The site on this HMA domain-containing protein from Bacillaceae posed a problem of hydration. Its helices and loops mixed many acidic and polar side chains with a few apolar ones, and an antibody Fv covering them had to compensate for the water it displaced.

Target: MPHNTLFIKEAHGHDNIQKLESFLMNVPGIERVLVDTDDGEIKVEYDDDQIELQEITTNIESEGFHIEIK

Starting Fv: VH: EVQLVQSGAEVKKPGESLKISCKGSGYTFTNRIIAWVRQMPGKGLEWMGMINLLNSSARYSPSFQGQVTISADKSITTAYLQWSSLKASDTAMYYCARLKLTRKEYSLYWGQGTLVTVSS VL: DIVMTQTPLSSPVTLGQPASISCRSSQSVLDIQGKNRLSWLQQRPGQPPRLLIYKASNRASGVPDRFSGSGAGTDFTLKISRVEAEDVGVYYCMQDLTTPGTFGGGTKVEIK

Modelled complex:
Amino acid sequence: MPHNTLFIKEAHGHDNIQKLESFLMNVPGIERVLVDTDDGEIKVEYDDDQIELQEITTNIESEGFHIEIK
Amino acid sequence: EVQLVQSGAEVKKPGESLKISCKGSGYTFTNRIIAWVRQMPGKGLEWMGMINLLNSSARYSPSFQGQVTISADKSITTAYLQWSSLKASDTAMYYCARLKLTRKEYSLYWGQGTLVTVSS
Amino acid sequence: DIVMTQTPLSSPVTLGQPASISCRSSQSVLDIQGKNRLSWLQQRPGQPPRLLIYKASNRASGVPDRFSGSGAGTDFTLKISRVEAEDVGVYYCMQDLTTPGTFGGGTKVEIK
Repeated sequence: MPHNTLFIKEAHGHDNIQKLESFLMNVPGIERVLVDTDDGEIKVEYDDDQIELQEITTNIESEGFHIEIK
Repeated sequence: EVQLVQSGAEVKKPGESLKISCKGSGYTFTNRIIAWVRQMPGKGLEWMGMINLLNSSARYSPSFQGQVTISADKSITTAYLQWSSLKASDTAMYYCARLKLTRKEYSLYWGQGTLVTVSS
Repeated sequence: DIVMTQTPLSSPVTLGQPASISCRSSQSVLDIQGKNRLSWLQQRPGQPPRLLIYKASNRASGVPDRFSGSGAGTDFTLKISRVEAEDVGVYYCMQDLTTPGTFGGGTKVEIK
């Protein structure tokens, strides 16, 4: 099962983390989302038969979150 | 099978409003992101914008920002393209499209097109 | 906005001869996984476009092996090794690194 680590500017605070996790779990093909509340690190496990990483990042951005490089 | 079915051709006058539709269907269709593409007569393809059907969030190419409205009704897996006041220069073929790239599938699904003619 | 520039605008080709189409982007189309977000489309007369090549060099399902894509970063090429009558149409490059993406201006391939 492929996974990727993303850094999201807004991934701090309980409400933002809960909103992001809740949304991503509704995206078909996403299987697991793990958030590190300390640094905005998000690990996303997904079924690459259903979705690719670019579509995942597009979904994150469509919810108003910003992905940081690094 | 994934299908994108668009509403029928339209003949309109300048100043009239218009809303055209793109309905997705099919076994593997997830209805995540639908794009709208314009092709003016005898011209190339232009990416107008896209919408995420999960949250109805639309994003626009710069030259189309403020010129059209893209919207969706996710309960019926339908995206819309809408003008409040048509211009003669809006005469074009309009396609909806979805790119699907996965490990096992790489497809670009297109609607059949909606021809919009705007003339006096 | 990433500008995609195609050359030539028109490519008249003798049946059975090769054709080569260039696409240049105003900035790199590499994504965060190092993949070139560059596709080639074919639009036959009177039809919607169809995907030929994705991620610069991968042929889509059902696309004959006479079509090949190459390039990286900002410079990409579509080649047709032996043009057939069914290959008449307009070819577009497209980037989808951004959402929404952008198209090149198109290259018309025709039999002379």

All structures and binding changes here were computational predictions, not experimental observations. Numbering is sequential along each chain. Binder residues are marked heavy or light, and all others are the target's. Each mutant was built on, and compared with, the incumbent, the best design so far.

## Heavy Arg32 to Leu

Heavy Arg32 lay against Pro28, formed a salt bridge with Glu55 and hydrogen-bonded to the Gln50 backbone. Given Leu instead, the binder was predicted to bind much as before. Leu made no lasting contact, but heavy Asn31 picked up Glu55, perhaps compensating.

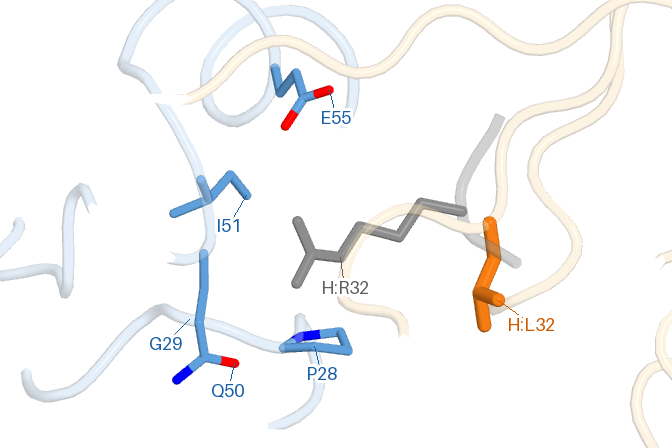
Heavy Arg32 (gray) to Leu (orange), with target Pro28, Gln50 and Glu55 in blue. The close-ups each come from a single predicted structure, whose polar contacts are dashed; the discussion ignores those that don't recur across predictions.

## Light Leu97 to Thr

Light Leu97 hydrogen-bonded to Gln54 through its backbone. Assessed computationally, the Thr mutant performed like the incumbent. Thr only grazed Gln54, suggesting that little depended on the Leu side chain.

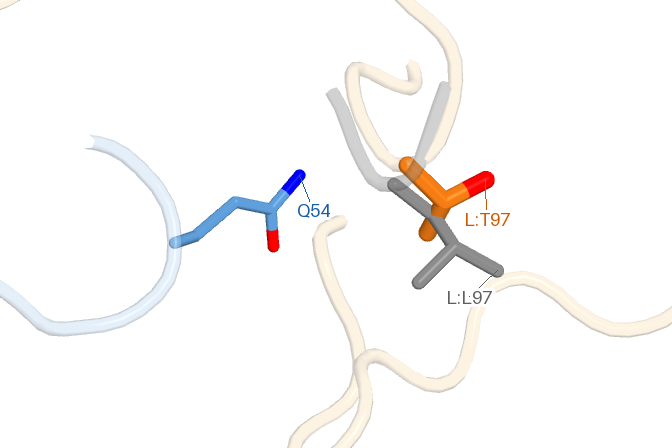
Light Leu97 to Thr, beside target Gln54.

## Heavy Arg103 to His

Heavy Arg103 formed salt bridges with Asp48 and Asp49, plus a backbone hydrogen bond with Asp48. The predicted consequence of substituting His was a loss of binding. The mutant could not be placed reliably on the target. Shorter and mostly neutral, His probably could not serve both carboxylates.

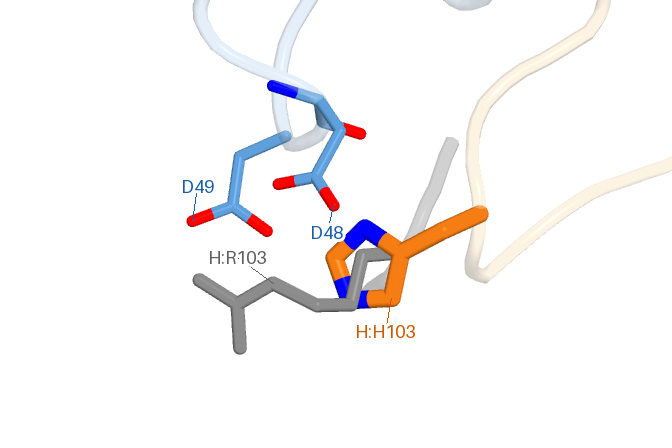
Heavy Arg103 to His, with target Asp48 and Asp49.

## Light Leu97 to Glu

Next, Glu replaced light Leu97, the backbone partner of Gln54. It left predicted binding about unchanged. The hydrogen bond survived, as might be expected of a contact that used no binder side chain.

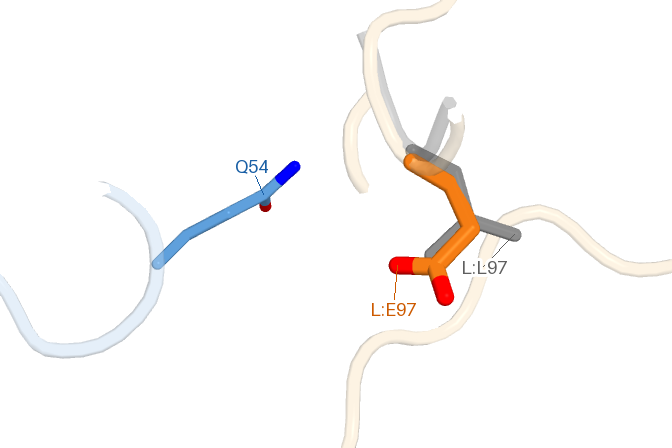
Light Leu97 to Glu, beside target Gln54.

## Light Arg37 to Gln

Light Arg37 paired with Glu52 and rested against Gln54. With Gln here, predicted affinity fell below the incumbent's. No dependable complex emerged, but losing the positive charge opposite Glu52 was a plausible cause.

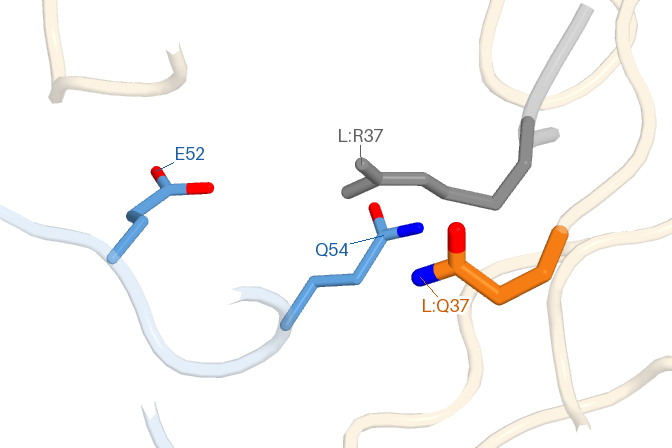
Light Arg37 to Gln, with target Glu52 and Gln54.

## Light Gly101 to Tyr

Light Gly101 had no persistent target contact. Given Tyr, the binder was expected to bind better, and this mutant became the incumbent.

Tyr only brushed Thr58 and Glu61, but the Fv shifted. Heavy Ile33 reached Asn59 and heavy Met50 met Glu61 and Ser62, while heavy Arg32 released Gln50 and Glu55. The benefit may have come from this reseating more than from the ring's own contacts.

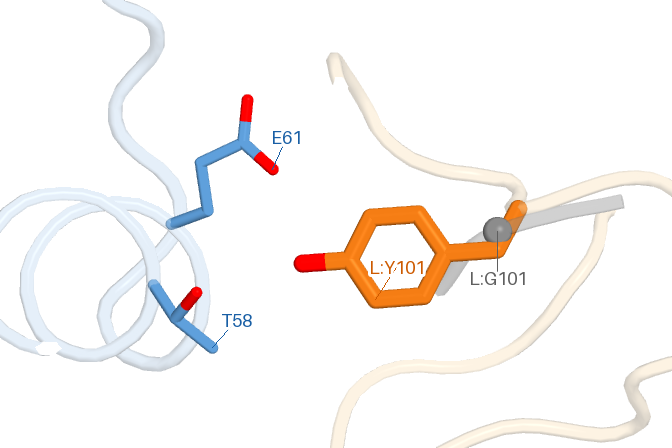
Light Gly101 to Tyr near target Thr58 and Glu61, with the old binder overlaid on the new pose.

## Heavy Leu101 to Arg

Heavy Leu101 sat against Glu52, Gln54 and Glu55, its backbone hydrogen-bonded to Glu55. When modelled, the Arg mutant outperformed the incumbent and replaced it.

Arg kept that packing and made a salt bridge with Glu55, a hydrogen bond to Thr58 and a backbone hydrogen bond with Glu52. Elsewhere, the light chain gained polar contacts and the heavy chain lost a few. A long cation probably suited these acidic surroundings better than a hydrocarbon.

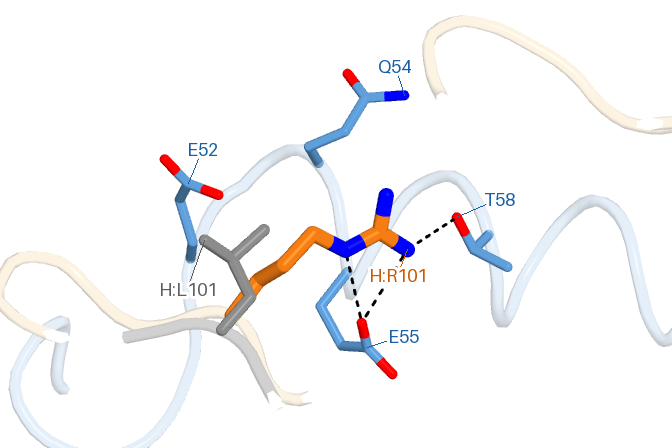
Heavy Leu101 to Arg, among target Glu52, Gln54, Glu55 and Thr58.

## Heavy Leu54 to Lys

Heavy Leu54 nestled against Phe23 and Val27. Substituting Lys brought a large loss in predicted binding. The mutant's placement was uncertain, though this apolar patch likely offered nothing to offset burying a charge.

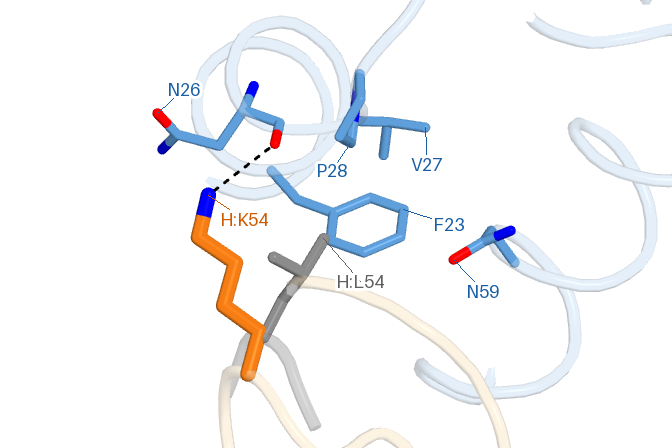
Heavy Leu54 to Lys, with target Phe23 and Val27.

## Heavy Arg101 to Lys

Lys then replaced heavy Arg101, which engaged Glu52, Gln54, Glu55 and Thr58. It hurt predicted binding badly. No trustworthy structure resulted. Charge alone was apparently insufficient, perhaps because Lys lacked the reach and multiple hydrogen-bonding nitrogens of Arg.

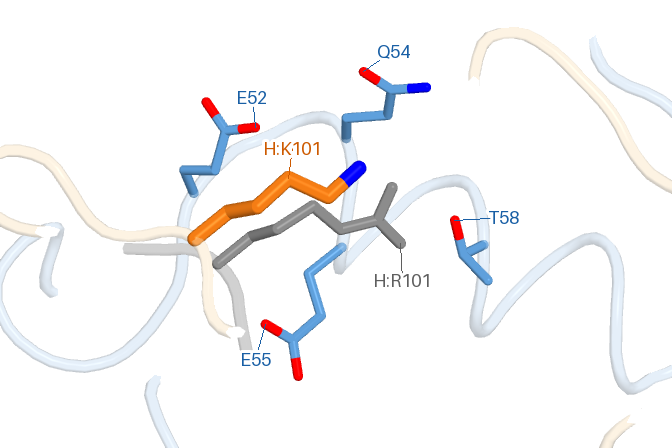
Heavy Arg101 to Lys, with target Glu52, Gln54, Glu55 and Thr58.

## Heavy Arg59 to Leu

In the incumbent, heavy Arg59 leaned on Ser62 and Gly64. After substitution with Leu, computed affinity was roughly maintained, and the incumbent stayed. Leu lay against Glu61 and Ser62, so simple packing seemed sufficient here.

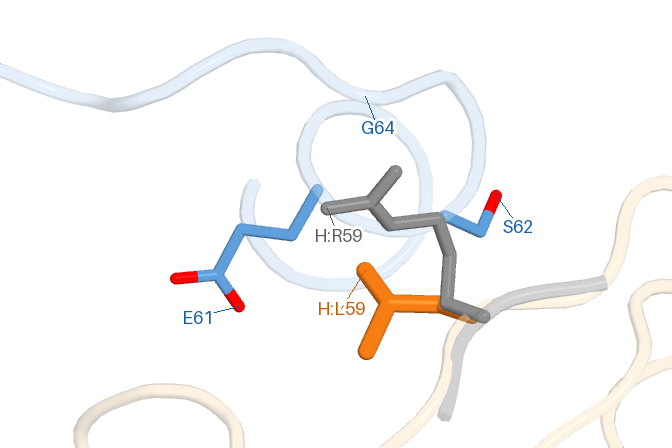
Heavy Arg59 to Leu, near target Glu61, Ser62 and Gly64.

## Light Thr98 to His

Light Thr98 made only glancing contact with Gln54 and Glu61. Given His, the binder was predicted to bind worse. His hydrogen-bonded to Glu61 and touched Ile69, added contacts that did not explain the decline.

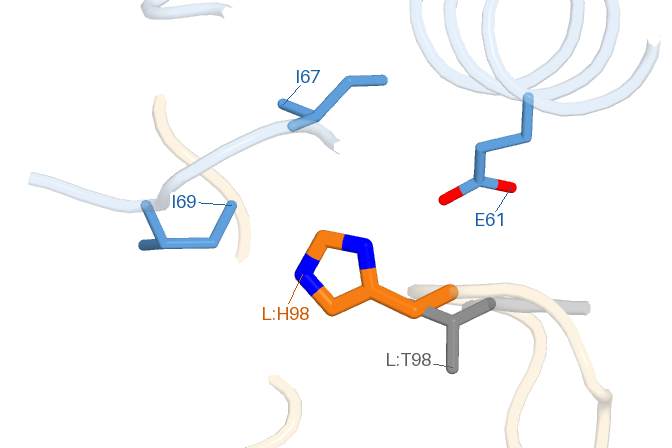
Light Thr98 to His, near target Glu61 and Ile69.

## Heavy Arg101 to Tyr

Heavy Arg101 spanned Glu52, Gln54, Glu55 and Thr58. Assessed in the model, the Tyr mutant fell far short of the incumbent. Tyr made backbone hydrogen bonds and touched Gln54, but lost the Glu55 salt bridge and the bond to Thr58. Together with Leu and Lys, it pointed to a specific preference for the guanidinium group of Arg.

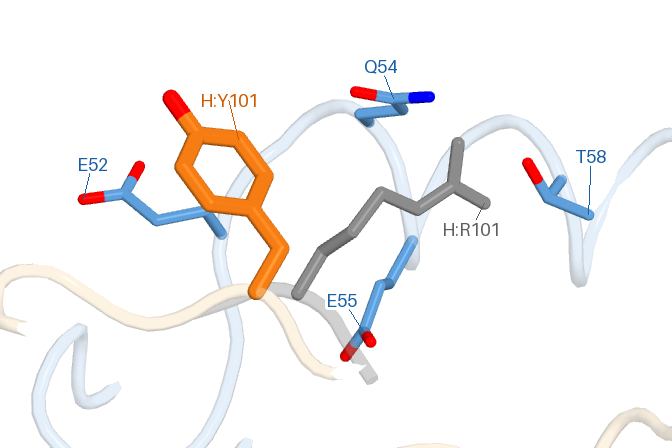
Heavy Arg101 to Tyr, among target Glu52, Gln54, Glu55 and Thr58.

## Heavy Met50 to Ser

Heavy Met50 pressed against Glu61 and Ser62. For predicted complex formation, Ser meant a severe loss. The binding geometry was left unresolved, but so short a side chain probably left a gap.

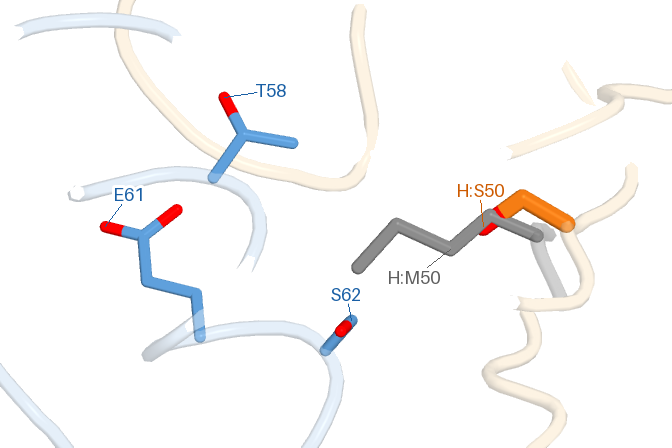
Heavy Met50 to Ser, with target Thr58, Glu61 and Ser62.

## Heavy Ile33 to Val

Another substitution put Val in place of heavy Ile33, which packed against Thr58 and Asn59. It weakened predicted binding. Val only skimmed Glu55, Thr58 and Asn59, suggesting that a snug fit needed the extra carbon of Ile.

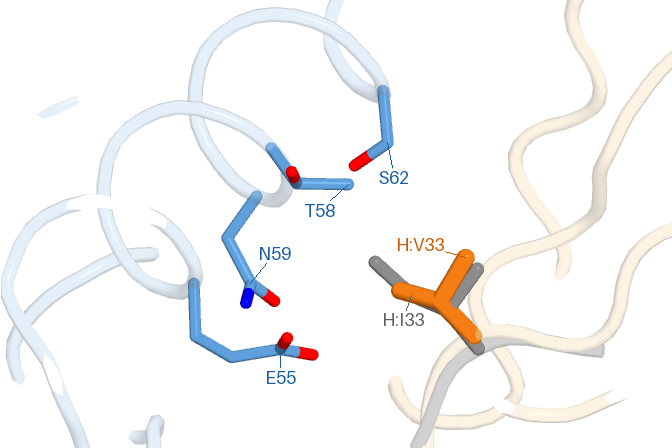
Heavy Ile33 to Val, near target Glu55, Thr58 and Asn59.

## Heavy Asn55 to Ser

Heavy Asn55 touched Phe23 and hydrogen-bonded to Glu63. With Ser, predicted affinity increased, and the mutant became the incumbent. Both contacts persisted, and heavy Asn52 gained packing against Ser62. The smaller side chain may have let the loop settle closer.

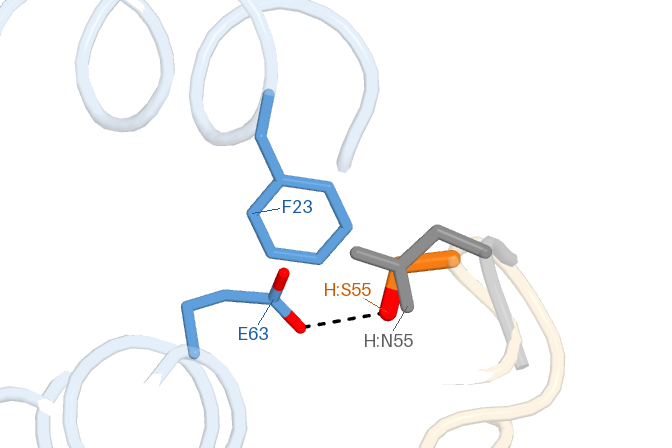
Heavy Asn55 to Ser, beside target Phe23 and Glu63.

## Heavy Ser55 to Tyr

Heavy Ser55 contacted Phe23 and Glu63. Given Tyr, the binder was expected to bind far worse. Tyr touched both and bonded to the Phe23 backbone, but the Glu63 hydrogen bond vanished, and heavy Met50 and heavy Asn52 lost packing. Its bulk likely disturbed the loop's fit.

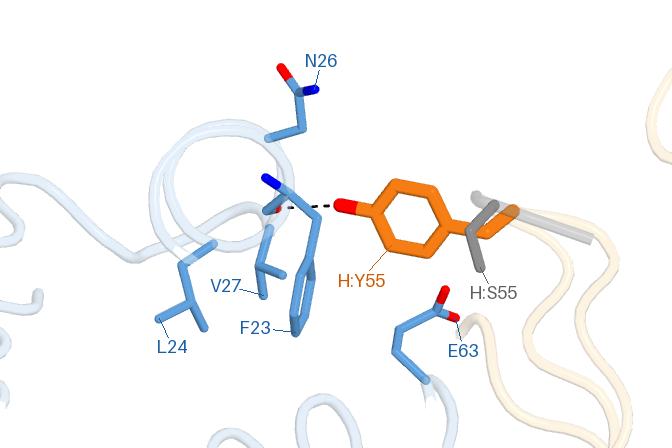
Heavy Ser55 to Tyr, beside target Phe23 and Glu63.

## What the predictions favored

The best design carried light Gly101 to Tyr, heavy Leu101 to Arg and heavy Asn55 to Ser, and was predicted to bind far better than the start.

Final Fv: VH: EVQLVQSGAEVKKPGESLKISCKGSGYTFTNRIIAWVRQMPGKGLEWMGMINLLSSSARYSPSFQGQVTISADKSITTAYLQWSSLKASDTAMYYCARLKRTRKEYSLYWGQGTLVTVSS VL: DIVMTQTPLSSPVTLGQPASISCRSSQSVLDIQGKNRLSWLQQRPGQPPRLLIYKASNRASGVPDRFSGSGAGTDFTLKISRVEAEDVGVYYCMQDLTTPYTFGGGTKVEIK

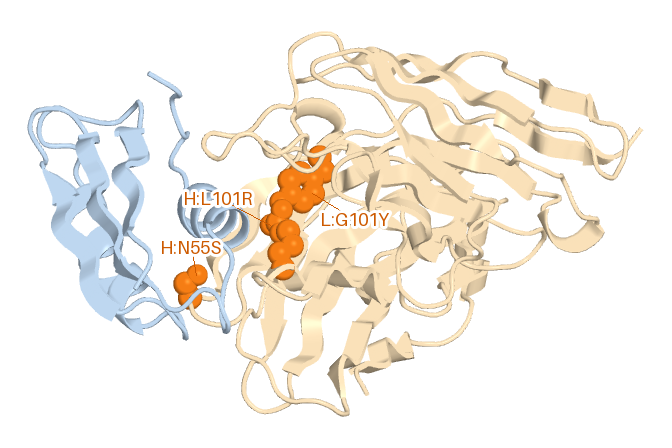
The final complex, with the target pale blue, the binder pale orange and side chains differing from the start as orange spheres.

Opposite the target's acidic stretch from Asp48 to Glu55, the predictions favored Arg at heavy 101, heavy 103 and light 37. They also favored well-fitted apolar side chains: heavy Leu54 on Phe23 and Val27, heavy Ile33 on Thr58 and Asn59, and heavy Met50 on Glu61 and Ser62. Heavy 55 did best with a small hydrogen-bond donor, and light 101 with Tyr, which bonded to Thr58 in the final model. Heavy 32, heavy 59 and light 97 tolerated the substitutions tried.

The predictions argued against replacing the three key arginines (even with Lys, at heavy 101), putting charge on the apolar patch, shortening heavy Ile33 or heavy Met50, and placing a ring at heavy 55 or light 98.